# A nanobody against the GAIN-B domain of rat adhesion GPCR L3

The nanobody covered two neighbouring patches on the GAIN-B domain of rat adhesion G protein-coupled receptor L3. One was a mixed polar and nonpolar surface of strands and loops. The other was a strand offering an arginine, two leucines, a threonine and its own backbone.

Target sequence: DIVRENTDNIQLEVARLSTEGNLEDLKFPENTGHGSTIQLSANTLKQNGRNGEIRVAFVLYNNLGPYLSTENASMKLGTEAMSTNHSVIVNSPVITAAINKEFSNKVYLADPVVFTVKHIKQSEENFNPNCSFWSYSKRTMTGYWSTQGCRLLTTNKTHTTCSCNHLTNFAVLMAHVEVK

Starting nanobody: QVQLVESGGGLVQAGDSLRLSCAASGRTLSKYSMGWFRQALGKEREFVAVILAYFGNTYYTDSVKGRFTISRDNAKNTVYLQMNSLKPEDTAVYYCARDNGDSRRPITSPDGMDYWGQGTQVTVSS

Predicted structure:
């Protein structure tokens, strides 16, 4: 069973699947053509089944990125000469996959997830894409973007494809390599 | 340390087909993205094809799309490049490469790959 909801800010897909039959890899959203996607392997689905089934949710947040701080992300670019707080942006929707309602906690997987995100801002300057996830600690009430466990696979002017060995809230962060 | 050994190169005529193989030492190619790059005489090494870890998505440089196919056999720990409709412009040393996740560069760039084979020559005559 699959439930879909789409608004200007959110695309959502929720599925309940049997793990006791043939499972195929999942790709969300199924029919976007030119948008952002995320894929989970059948092996990942089978490994996380409970009572012969698995519950999967996919969420694409079109407008969440600007509300998530990039303060600490600039230090991962390996330069101390960044000129302003505006040197790093979240340049994609935030895309999420959750298994059995584990939306906010990092869930480690043996088979990586692969996601492709469409860039929000196109720049004629250099982009330096970073495959990132939002790391939030309830203990400290703080969050930051991290690249741990994620790998850049391909990038072009419109899309970036990444793999990560965990499920969390993903995006691509970009920075100018040139400082004003 | 991983060793990658290419084979299957040779001299062929334009229009012919050729299949390259890349045998990897160690375990489980399916956990790593693998690629083929080539270097013609006097030129820089360039991306040809890559196959992603796990899902097996493939990407090709524009000049080989529709003619070349990358594939892998996980049981044999081997990656293949099927090259059809070969042209003289395809003449180059072909290198197998593996992404180990250490680079911040895309896997379609030579700088994005961590391990390289020694290469196999492909020569396409008119």

Numbering is sequential along each chain and follows no antibody scheme. At the start, the binder's CDR2 loop lay over target Gln39, Pro112 and Val114 and reached the strand from Arg151 to Thr154, where CDR3 made most of its contacts.

All structures and binding effects described here were predicted by computation, and none was measured in a laboratory. Each design was made from the best one so far, called the reference, and compared with it.

## CDR3 at the margin of the site

The swap S109T scored above the starting nanobody and became the reference. Neither serine nor threonine at this CDR3 position kept a lasting contact with the target, so the contacts did not explain the gain.

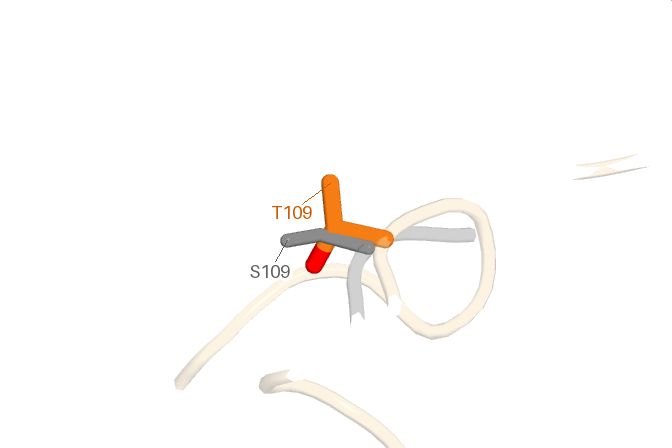
S109T is shown with the old side chain in gray and the new in orange, with no target residue (blue in close-ups) near enough to be drawn. Dashes in these pictures mark polar contacts in a single prediction; the text counts only contacts that most of the models share.

## The nonpolar contacts of CDR2 and CDR3

A design combining F55L in CDR2 with R105M in CDR3 scored far below the reference. Binder Phe55 had rested against target Asp25, Gln39, Leu40, Ser41 and Val114, while the backbone of binder Arg105 had hydrogen-bonded to target Arg151. The variant could not be placed reliably on the target, and this pair alone did not separate the swaps.

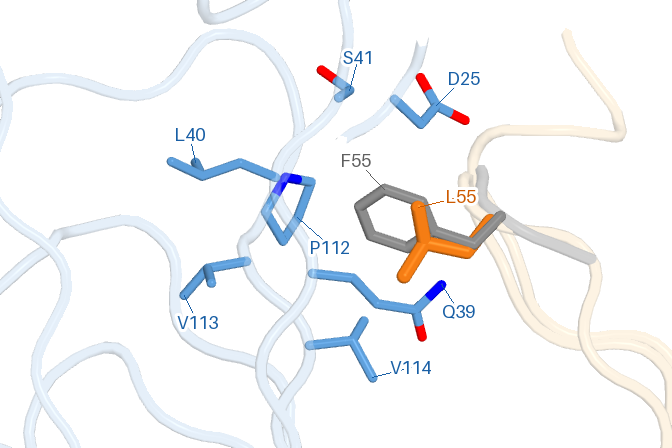
F55L is overlaid on the reference pose among target Asp25, Gln39, Leu40, Ser41 and Val114.

With I107L and T108A, both in CDR3, the design scored far below the reference. Binder Ile107 had lain against target Leu153 and shared a backbone hydrogen bond with it, and binder Thr108 had touched target Thr154. The swaps moved a side-chain branch and removed a hydroxyl and a methyl, leaving no dependable model of the complex.

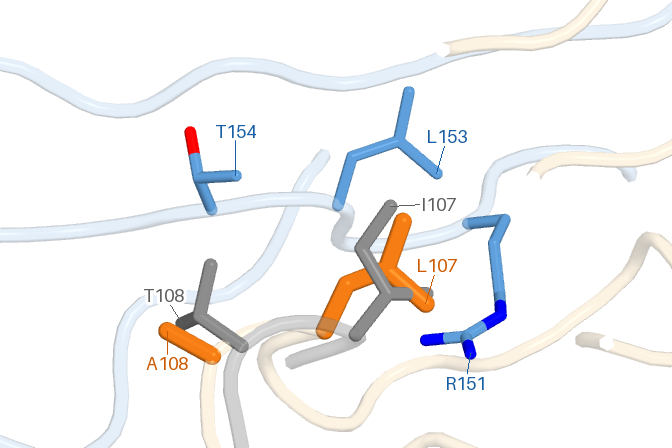
I107L and T108A are overlaid on the reference pose beside target Arg151, Leu153 and Thr154.

Pairing F55L with T108A also scored far below the reference. Both loops were trimmed at once, CDR2 at the target's Gln39 patch and CDR3 at target Thr154, and the binder's position became uncertain.

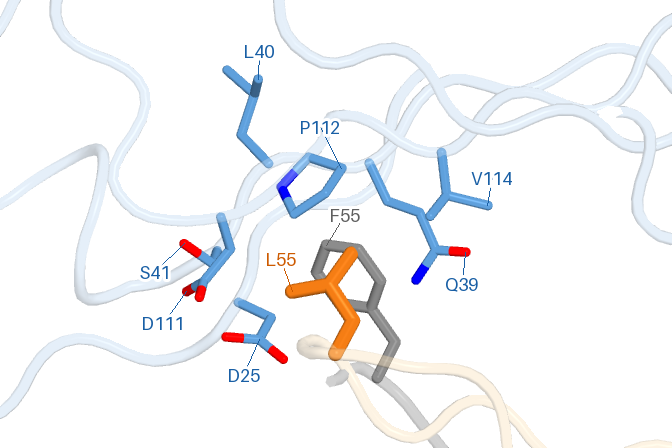
F55L is shown with target Asp25, Gln39, Ser41, Pro112 and Val114.

On its own, I107L scored far below the reference. Leucine matches isoleucine in size but branches one carbon farther from the backbone, which may have unsettled the pairing with target Leu153 in this version of the binder. No trustworthy complex emerged to confirm that.

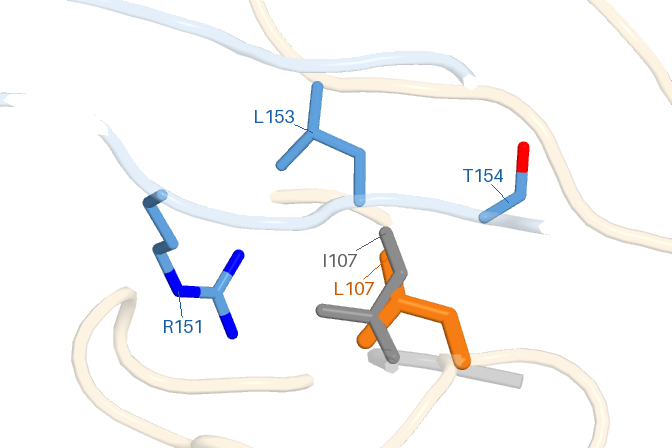
I107L is shown next to target Arg151, Leu153 and Thr154.

The single swap F55L likewise scored far below the reference. Replacing the flat ring that had spanned target Asp25 to Val114 was enough to leave the binding mode unresolved. Presumably the smaller leucine could not cover that surface with the rest of CDR2 as it then stood.

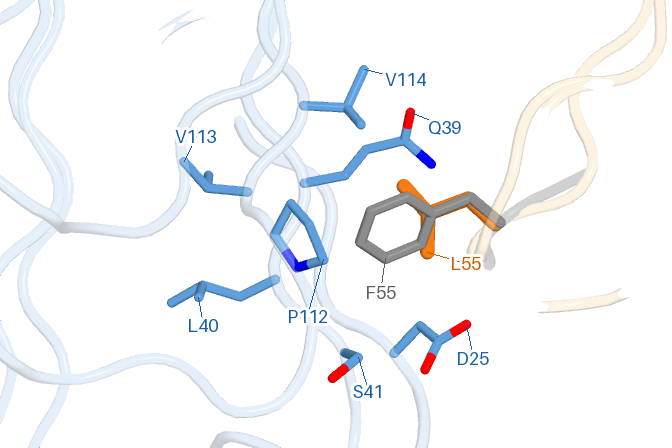
F55L is laid onto the reference pose near target Gln39, Leu40, Ser41 and Val114.

## The CDR2 tyrosines

Y54F scored far below the reference. Binder Tyr54 had leaned on target Asp111 and Pro112, and the phenylalanine variant had no reliable placement. Only a hydroxyl was removed, which suggested that a polar tip suited this acidic loop, although no hydrogen bond had been identified there.

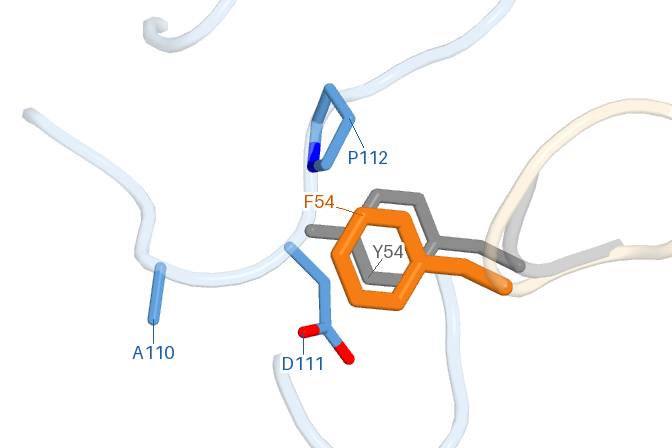
Y54F is shown beside target Ala110, Asp111 and Pro112.

Farther along CDR2, Y59L scored far below the reference too. The binder's Tyr59 had reached target Thr154, whereas the leucine design gave no clear arrangement. The shorter side chain may have lacked the ring's reach and flat face.

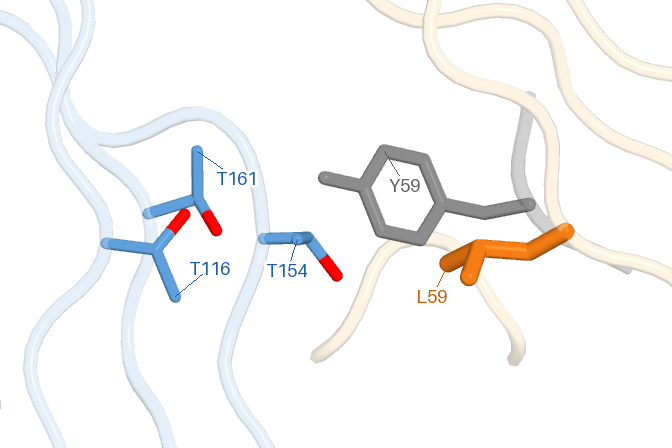
Y59L is shown with target Thr116, Thr154 and Thr161.

## The target's Leu153 strand and its surroundings

Together, F55L and I107L scored far below the reference, as each had separately. They altered the contacts with the target's Gln39 patch and Leu153, and the complex stayed ill-defined. Neither swap compensated for the other.

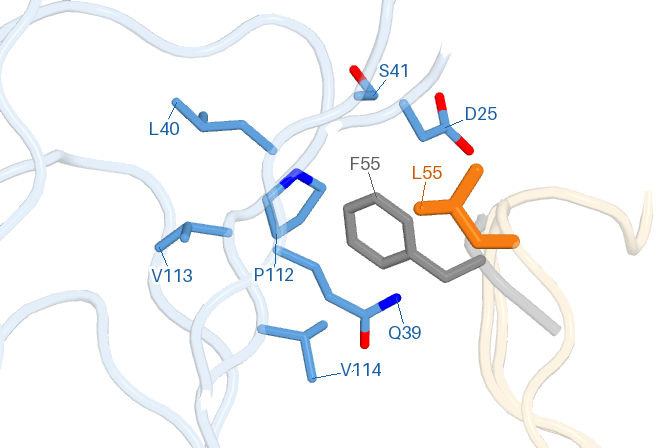
F55L is superimposed on the reference pose with target Asp25, Gln39, Ser41 and Val114.

The I107F design scored below the reference, though less severely than I107L. A rigid ring replaced the isoleucine against target Leu153 and may have been awkward to fit beside the paired backbones. Its contacts could not be established.

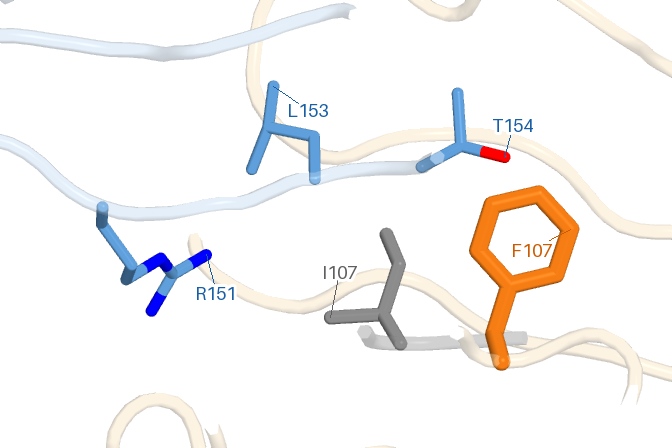
I107F is shown near target Arg151, Leu153 and Thr154.

I107V with T109R scored about level with the reference and was not carried forward. Binder Val107 kept the backbone hydrogen bond with target Leu153 but lost the side-chain packing, and binder Arg109 found no steady partner. Elsewhere, binder Leu52 gained target Thr161, and binder Tyr54 traded target Asp111 for Val114. Target Arg151 lost its bonds to the backbones of binder Ser103 and Arg105 and gained one to binder Gly101. These shifts may have cancelled out.

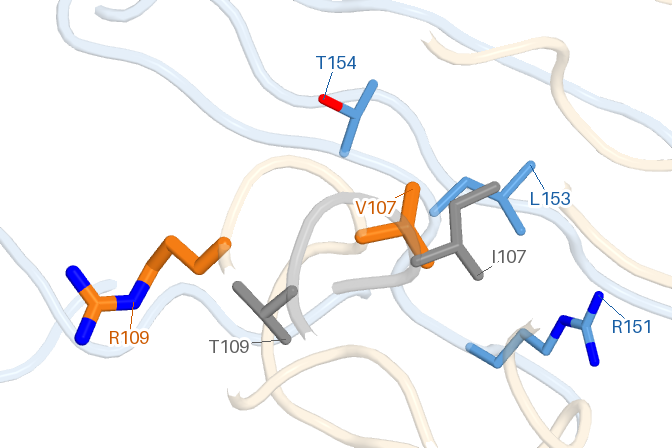
I107V and T109R are shown with target Arg151, Leu153 and Thr154.

The CDR3 pair S103A and I107E scored far below the reference. Binder Ser103 had held target Arg151 through its backbone, which alanine could in principle also do, while glutamate brought a charge to the position facing nonpolar target Leu153. The charge was a plausible cause, but neither swap was isolated and no credible complex was predicted.

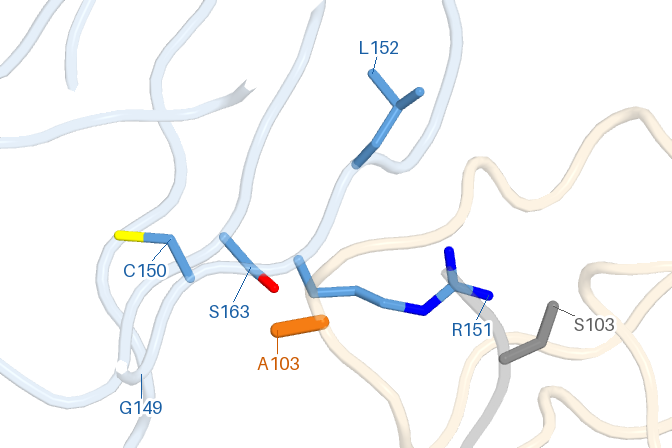
S103A is overlaid on the reference pose near target Cys150, Arg151 and Leu152.

A design carrying N57Q in CDR2 and I107S in CDR3 scored roughly even with the reference, which stayed in place. Binder Gln57 preserved the asparagine's hydrogen bond to target Gln39. Binder Ser107 hydrogen-bonded to the backbone of target Leu153 in place of isoleucine's packing and backbone pairing, so nonpolar bulk appeared dispensable here. Binder Leu52 gained target Thr154 and Thr161, binder Tyr54 shifted from target Asp111 to Val114, and binder Ser103 and Arg105 released target Arg151.

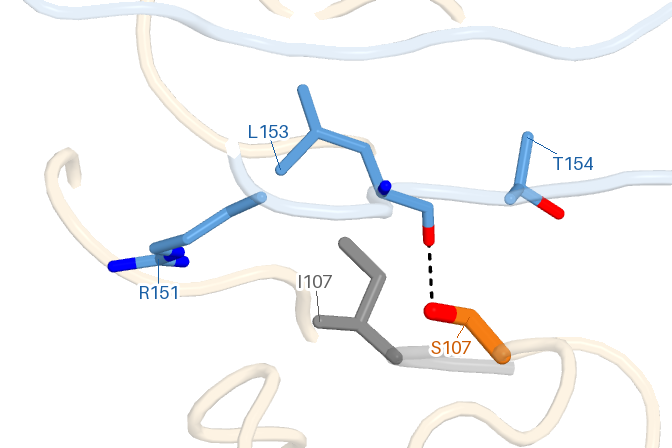
I107S is shown beside target Arg151, Leu153 and Thr154.

## The CDR2 turn over target Asp25 and Gln39

F55L combined with G56S scored above the reference, and both swaps were kept. Binder Leu55 covered the same target residues as phenylalanine had, and binder Ser56 grazed target Asp25, where glycine had made no steady contact. Binder Tyr54 added target Val114, while binder Gly112 lost its backbone bond to target Arg151. Since F55L alone had scored far below the same reference, G56S made the difference. Serine is less flexible than glycine and may have steadied the turn in a shape that suited leucine.

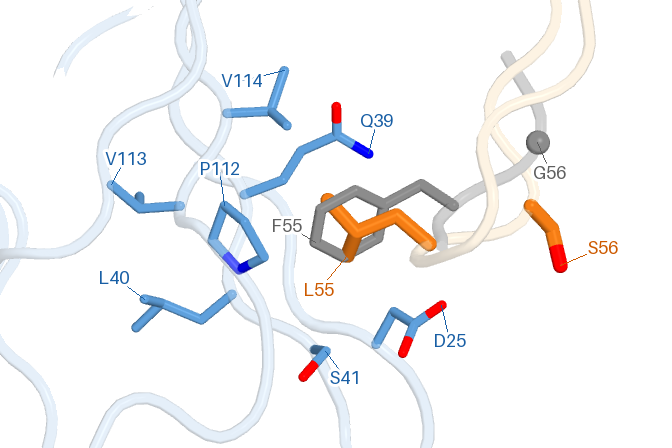
F55L and G56S are shown among target Asp25, Gln39, Leu40, Ser41 and Val114.

From there, L55Y scored far below the new reference. Leucine had fitted against target Gln39, Leu40, Val114 and their neighbours, but the tyrosine design had no convincing placement. Phenylalanine had once occupied this spot, so the trouble may have been the added hydroxyl, or a ring next to binder Ser56.

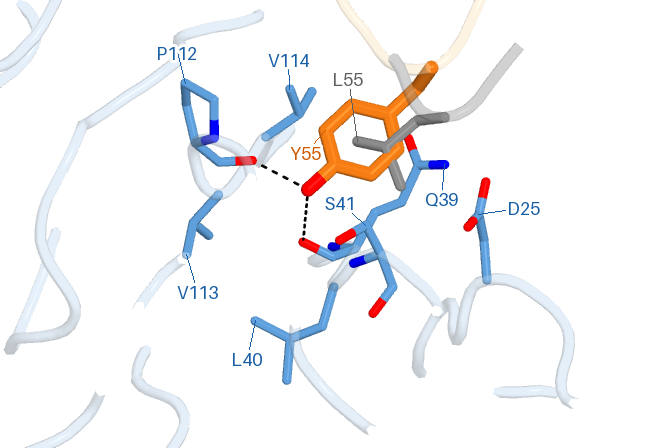
L55Y is shown with target Asp25, Gln39, Leu40, Ser41 and Val114.

## Around target Arg151 and Leu153

G101P in CDR3 scored above the reference and was carried forward. Glycine and proline each only brushed target Arg151, so contacts did not account for the result. Proline restricts the backbone and may have helped the loop hold its bound shape.

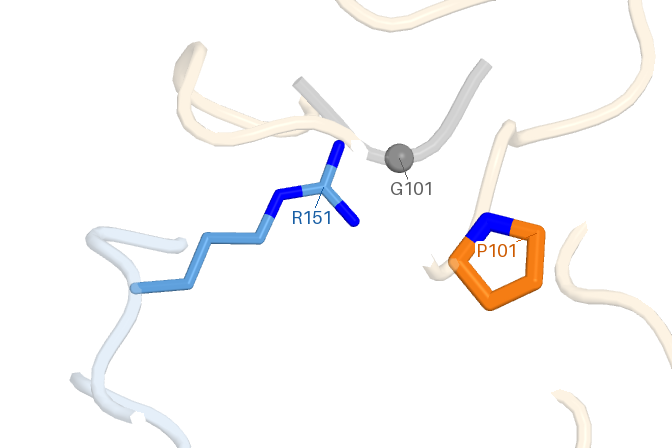
G101P is shown beside target Arg151.

Applied to this reference, I107L with T108A scored above it and replaced it. By then binder Ile107 lay against target Arg151 and Leu153 and paired its backbone with target Leu152, and leucine kept all of this. Binder Ala108 retained the contact with target Thr154 and added a backbone-to-backbone hydrogen bond with target Leu153, while binder Asn100 lost a backbone bond to target Arg151. The same pair had scored far below an earlier reference, so the intervening F55L, G56S and G101P had apparently changed what CDR3 could accommodate.

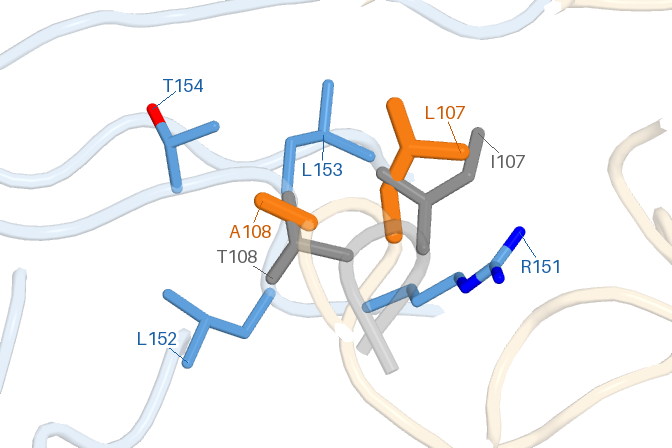
I107L and T108A are shown along target Arg151, Leu152, Leu153 and Thr154.

The combination of L52Y in CDR2 and D99Q in CDR3 scored far below the reference. Binder Leu52 had sat against target Leu153, and binder Asp99 had formed a salt bridge with target Arg151. Crowding by tyrosine, loss of the charge or both could have been responsible, but the modelled complex was too uncertain to tell.

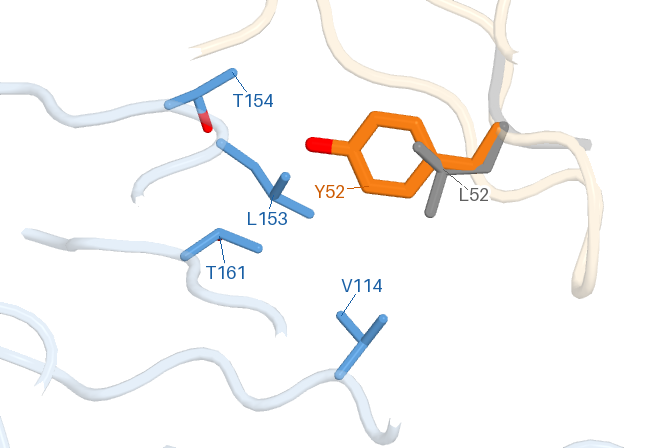
L52Y is overlaid on the reference pose near target Val114, Leu153, Thr154 and Thr161.

## The whole interface

The best design carried F55L, G56S, G101P, I107L, T108A and S109T. It scored far above the starting nanobody, and its interface was predicted with confidence.

Final nanobody: QVQLVESGGGLVQAGDSLRLSCAASGRTLSKYSMGWFRQALGKEREFVAVILAYLSNTYYTDSVKGRFTISRDNAKNTVYLQMNSLKPEDTAVYYCARDNPDSRRPLATPDGMDYWGQGTQVTVSS

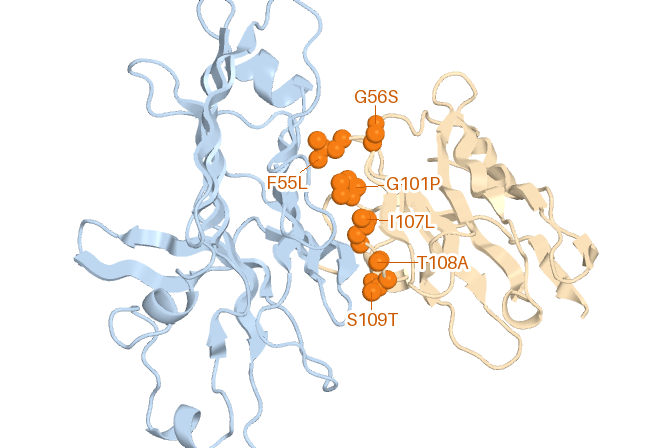
The final complex is shown with the target in pale blue, the binder in pale orange and the side chains that differ from the start as orange spheres.

In CDR2, the predictions favored tyrosine at binder position 54 against target Asp111, Pro112 and Val114, and another at 59 against target Thr154 and Thr161. They favored a nonpolar side chain at 55, best as leucine accompanied by Ser56, and retained an amide at 57 for target Gln39.

Along the target strand, the favored binder kept acidic Asp99 and the backbones of Ser103 and Arg105 around target Arg151. Binder Pro106, Leu52 and framework Phe47 covered target Leu152, Leu153 and Thr154, respectively. Binder Leu107 and Ala108 paired with the strand's backbone, while Pro101 and Thr109 helped with little or no contact.

The predictions argued against replacing either CDR2 tyrosine as tried, against tyrosine at 55 or phenylalanine at 107, and against the pairs S103A with I107E and L52Y with D99Q. Leucine at binder position 55 or 107 was favored only alongside other loop changes, so these contact residues were best judged together with the residues shaping their loops.